# Antibody Fv design against a bacterial glutaredoxin domain-containing protein

The starting design was an antibody Fv modelled with its heavy-chain loops against a helix and neighbouring strands of the target, a bacterial glutaredoxin domain-containing protein. All structures and binding effects here are computed, not measured, and may be mistaken.

Target sequence: MKEVIVYSKNLCGYCVQAKNWLKSKNIEFKEINIEEQLEAREFVISQGHRTMPQIYIEGQSIGGYQQLIQLNESAFN

Starting design: VH: EVQLVESGGGLVQPGGSLRLSCSASGFTFKNSLFHWVRQVPGKGLVWISFTMSYINKNAYADSVRGRFIISRDNAKNTLYLEMNNLRGEDTAVYYCARPRGRTLDWGQGTLVTVSS VL: DIQLTQSPDSLAVSLGERATINCKSSQSLLIIDNRKNLLNWYQQRPGQPPRLLIHWGTTLGSGVPDRFSGSGFGTDFTLTITSLQAEDVAIYYCQQNTHYTMTFGQGTKLEIK

Numbering is sequential along each chain and follows no antibody scheme. Heavy CDR-H1 and CDR-H2 lay against target L38, E39 and F43 on the helix and reached Y7 and I32 on the strands. Heavy K57 and R72 formed salt bridges with target E3 and E39, respectively. The light chain covered target Q47 to H49 and G59 to Q67. Each trial was compared with the template, meaning the best design up to that point.

Trial 1. Heavy N31L, heavy Y54K and light N34T together decreased predicted affinity. The original residues had, in that order, packed on target L38, hydrogen-bonded to target Y7, and bonded to the target G48 backbone. The variant could not be placed reliably, so its contacts are unknown and no one mutation can be blamed.

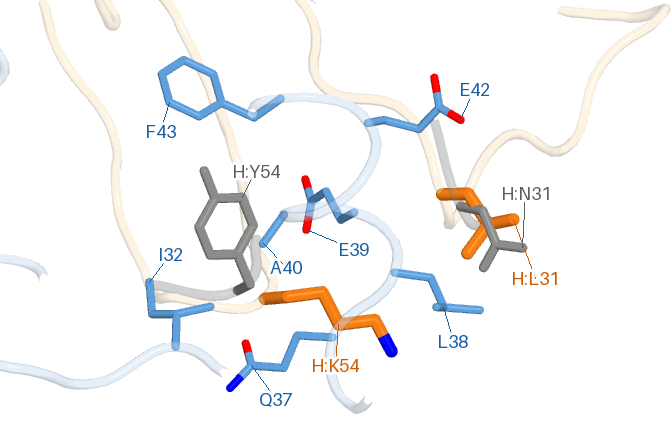
Heavy Y54K and N31L near target I32, L38, E39 and F43, with old side chains in gray, new ones in orange and target residues in blue. These views use one predicted model apiece and draw its polar contacts as dashes; the description keeps to bonds found in a majority of the models.

Trial 2. Heavy Y54H was predicted to strengthen binding. Tyrosine at this CDR-H2 position had hydrogen-bonded to target Y7 and packed on Y7, I32, Q37, E39 and A40. Histidine kept all but the Q37 contact, added packing on F43, and bonded to E39 through both side chain and backbone. A smaller ring with two polar nitrogens probably suited this partly greasy, partly acidic pocket. The variant became the template.

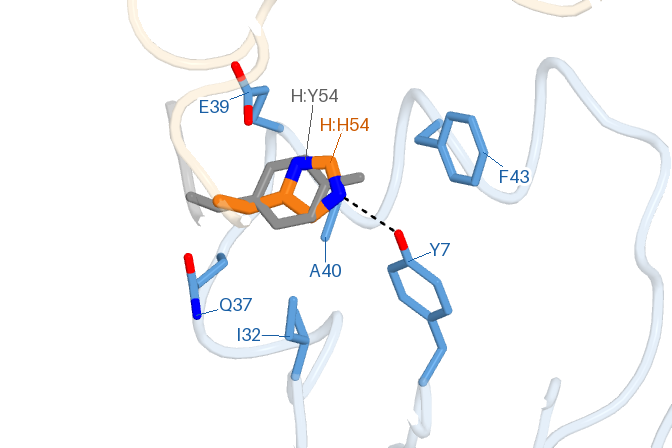
Heavy Y54H with target Y7, I32, E39, A40 and F43.

Trial 3. With heavy K57R, light D33T and light L38R, predicted affinity increased. Heavy R57 kept the salt bridge to target E3. Light R38, in CDR-L1, still packed on target Q47 and added a hydrogen bond to the S46 backbone, which leucine's side chain cannot make. Light T33 gave up aspartate's bonds to target H49, R50 and Q54 and rested on G63. The individual contributions were not separated, and all three mutations were carried forward.

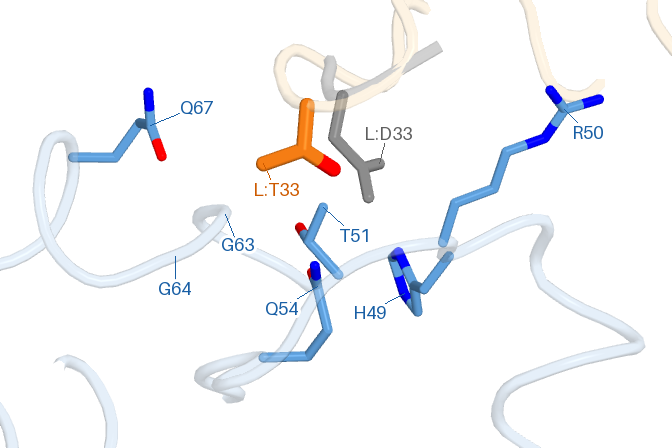
Light D33T with target H49, R50, Q54 and G63.

Trial 4. Light R38Q with light T98E was expected to give a weaker binder. Light Q38 bonded to the backbone of target S46 and Q47 but lacked arginine's charge and its packing on Q47. In CDR-L3, threonine had grazed target Q47, Y56, G59 and S61, while glutamate grazed only Q47. Either mutation could have been responsible.

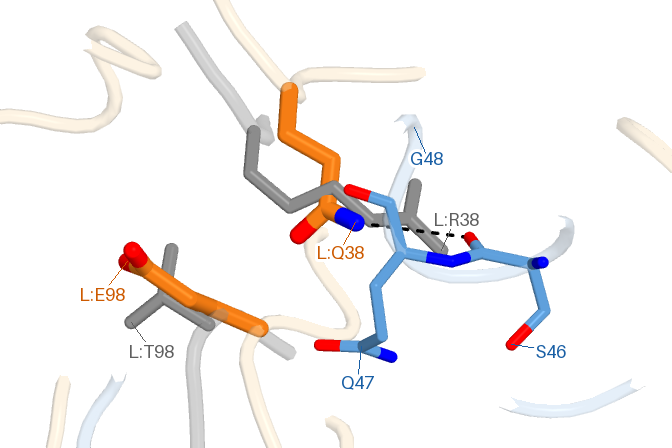
Light R38Q and T98E with target S46, Q47 and G48.

Trial 5. Predicted affinity decreased with heavy S53N and heavy P99R. Heavy N53 preserved the backbone bond to target E39. Heavy R99, in CDR-H3, packed on target S46 as proline had and also hydrogen-bonded to it. However, light R38 lost its own bond to S46 and light Y100 lost one to target Y7, so the bulkier residue may have unsettled its neighbours.

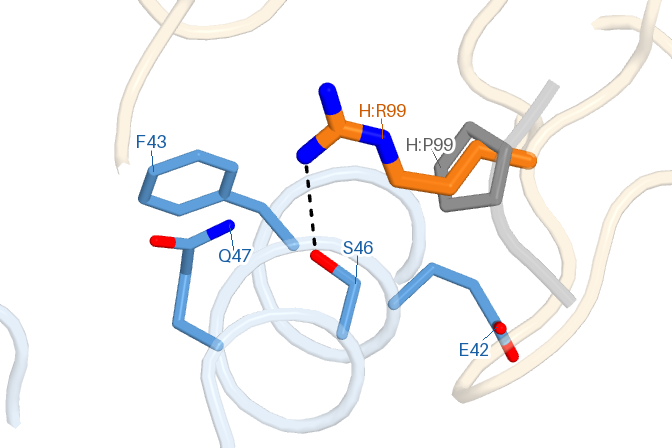
Heavy P99R with target E42, F43, S46 and Q47.

Trial 6. Heavy P99D alone was predicted to weaken binding greatly. Proline had packed on target S46, whereas aspartate hardly reached it and brought a negative charge toward target E42. Together with trial 5, this suggested that a compact, uncharged residue fitted here, perhaps also by holding the loop's shape.

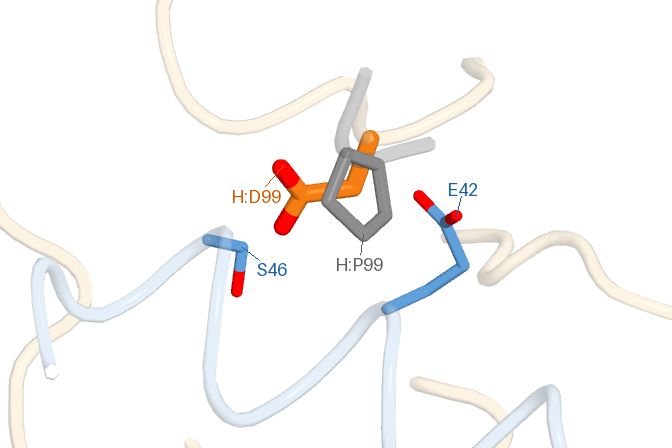
Heavy P99D with target E42 and S46.

Trial 7. Heavy H54K, light T98I and light Y100P sharply decreased predicted affinity. They replaced a lightly contacting threonine and both rings that bonded to target Y7; light Y100 had also packed on target I5, F43, Y56 and G59. No dependable binding arrangement emerged. The same had happened in trial 1 with lysine at heavy 54, though other mutations accompanied it both times.

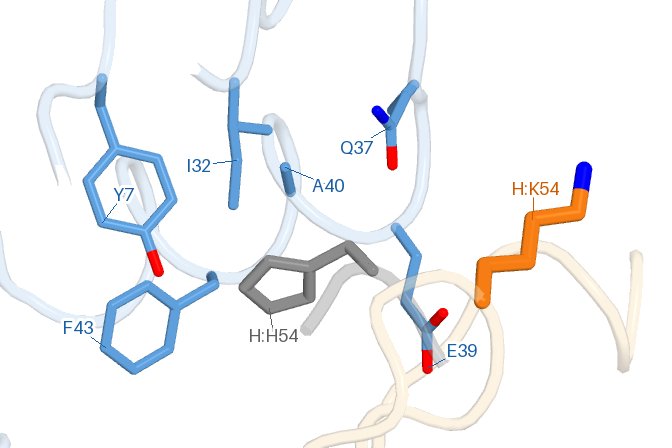
Heavy H54K with target Y7, I32, E39 and F43.

Trial 8. The heavy R57Y variant was expected to be a much weaker binder. Arginine had paired with target E3, but the neutral tyrosine found no lasting contact, and the bond from light Y100 to target Y7 also disappeared. A positive charge able to reach E3 appeared to anchor this edge of the interface.

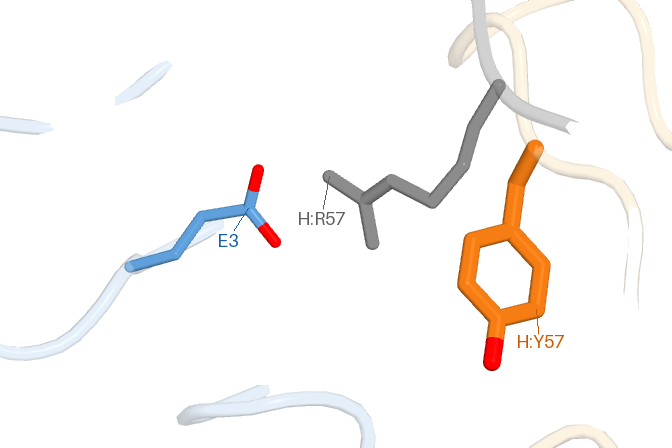
Heavy R57Y with target E3.

Trial 9. Combining heavy H54A with light R38P produced a large decrease in predicted affinity. Heavy A54 kept the backbone bond to target E39 and packed on Q37 and E39, but no longer reached Y7, I32 or F43. Light P38 lost arginine's hold on target S46 and Q47. Both side chains were probably too short for their sites, although their effects were not isolated.

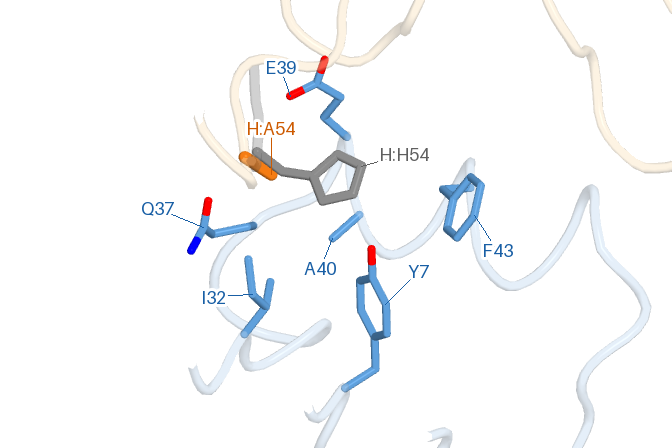
Heavy H54A with target Y7, I32, Q37, E39 and F43.

Trial 10. Heavy S53D, heavy R57K and light N97F were predicted to weaken binding. Heavy D53 and light F97 retained their backbone bonds to target E39 and Q47, respectively, but the aspartate put a like charge beside E39. Heavy K57 made no steady salt bridge to target E3, although it had in the starting design. The repulsion and the missing bridge were both plausible causes.

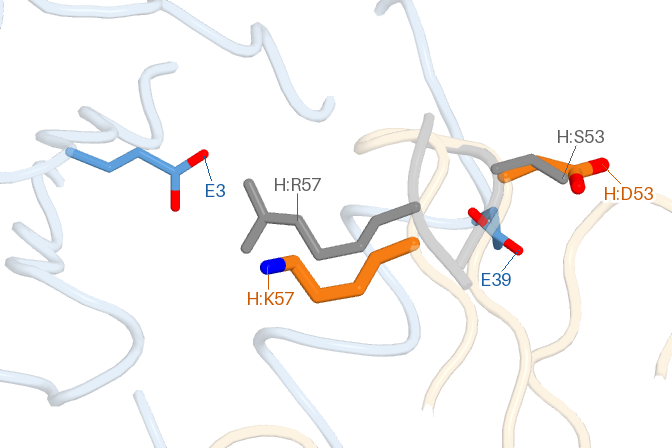
Heavy S53D and R57K with target E3 and E39.

Trial 11. Light I32P with light N34D was expected to make a stronger binder. Light P32 packed on target Q67 as isoleucine had, while light D34 lost asparagine's bond to the target G48 backbone. The gains lay elsewhere: light R38 exchanged its S46 bond for one to G48, and light T98 bonded to target Q60, though light N97 let go of Q47. A reshaped CDR-L1 may have reseated the light chain. Both mutations entered the template.

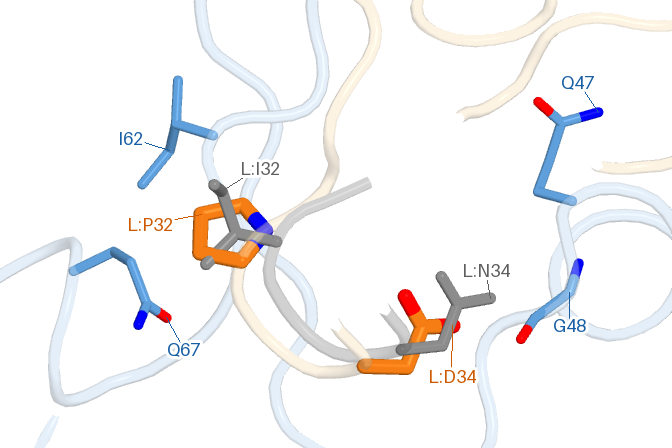
Light I32P and N34D with target Q47, G48, I62 and Q67.

Trial 12. Heavy L33T left predicted affinity about unchanged. Leucine in CDR-H1 had packed on target E39 and F43, and the smaller threonine reached only E39. A new bond from light T33 to target Q54 may have offset that loss. The template was kept.

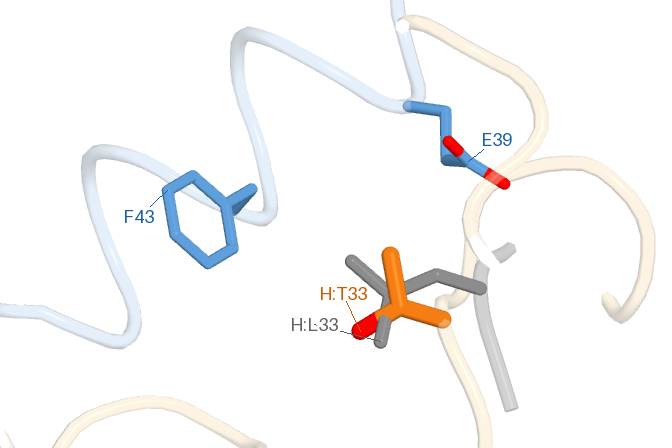
Heavy L33T with target E39 and F43.

Trial 13. Predicted affinity fell steeply with light R38N. Arginine had bonded to the backbone of target Q47 and G48, whereas asparagine only brushed Q47, and light T98 lost its bonds to target Q60. Free carbonyls at the end of a helix favor positive hydrogen-bond donors. That would explain why arginine suited this site and fit the results with the shorter, neutral leucine, glutamine and proline.

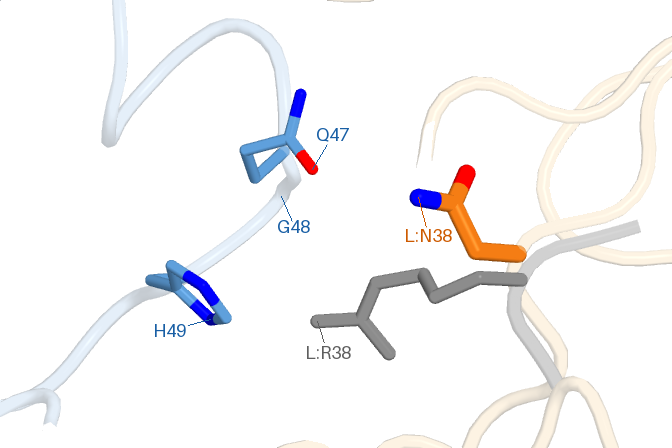
Light R38N with target Q47, G48 and H49.

Trial 14. Heavy N31R, heavy M52F and light D34N were predicted to weaken binding severely. In the template, these positions had packed on target L38, packed on F43 and skimmed G48, respectively. The variant's placement was too uncertain to read contacts from. A rigid phenylalanine might have crowded target F43, but it was not tried alone.

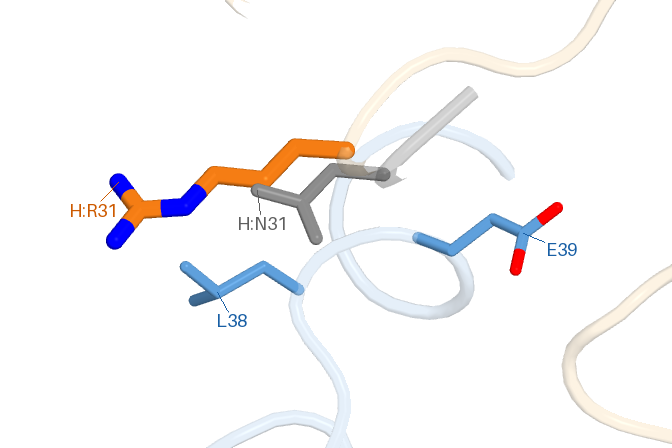
Heavy N31R with target L38 and E39.

Trial 15. Light T33W with light Y100A was expected to give a far weaker binder. Light W33 extended its packing from target G63 to I62 and Q67, while light P32 lost Q67. Light A100 lost all of tyrosine's contacts, including bonds to target Y7 and G59 and packing on F43 and Y56. Removing that aromatic contact was the likelier cause, though tryptophan may also have crowded its loop.

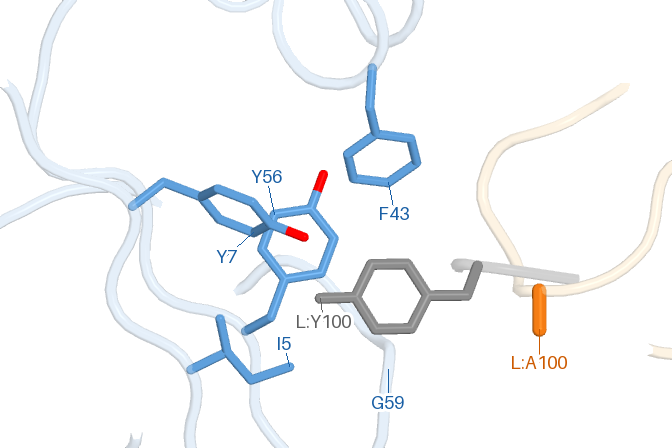
Light Y100A with target Y7, F43, Y56 and G59.

Trial 16. Heavy N31R, S53P and G101P made little difference to predicted affinity. Heavy R31 reached beyond target L38 to E39 and E42, and heavy P101 packed on target I45 and S46, which glycine had only grazed. Heavy P53, lacking an amide hydrogen, replaced a backbone bond to target E39 with packing, and heavy H54 lost its I32 contact and its own backbone bond to E39. Gains and losses apparently cancelled, and the template stayed.

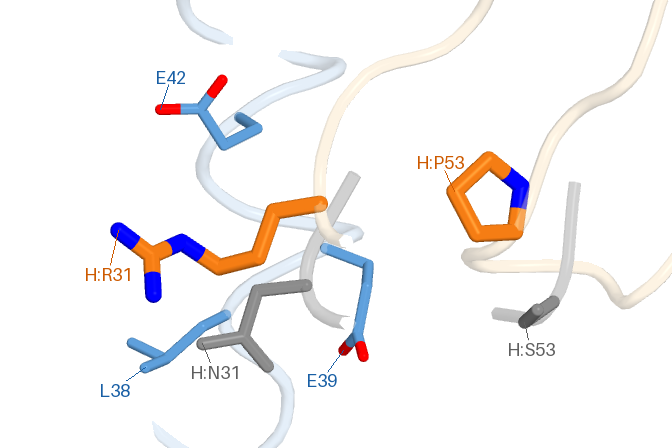
Heavy N31R and S53P with target L38, E39 and E42.

The best design came from trial 11 and carried heavy Y54H and K57R with light I32P, D33T, N34D and L38R. Its interface was modelled with confidence, and it was expected to be a much stronger binder than the starting design.

Final design: VH: EVQLVESGGGLVQPGGSLRLSCSASGFTFKNSLFHWVRQVPGKGLVWISFTMSHINRNAYADSVRGRFIISRDNAKNTLYLEMNNLRGEDTAVYYCARPRGRTLDWGQGTLVTVSS VL: DIQLTQSPDSLAVSLGERATINCKSSQSLLIPTDRKNRLNWYQQRPGQPPRLLIHWGTTLGSGVPDRFSGSGFGTDFTLTITSLQAEDVAIYYCQQNTHYTMTFGQGTKLEIK

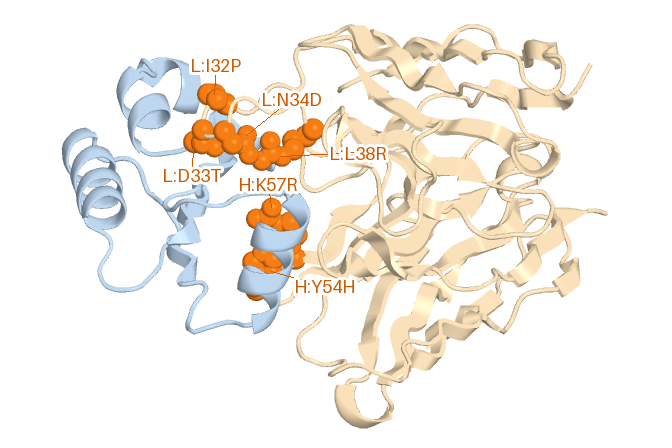
The final complex, with the target in pale blue, the binder in pale orange and side chains that differ from the start as orange spheres.

For this target, the predictions favored histidine at heavy 54, bonding to target Y7 and E39 while packing on I32 and F43. They favored arginine at heavy 57 for target E3 and at light 38 for the Q47 and G48 backbone, along with a compact proline at heavy 99 against target S46. Tyrosine at light 100 also appeared important against target Y7, F43 and Y56, although it was never changed alone. Heavy 33 tolerated a smaller side chain. The predictions argued against shortening or neutralizing either arginine, removing the rings around target Y7, and placing acidic residues near target E39 or E42.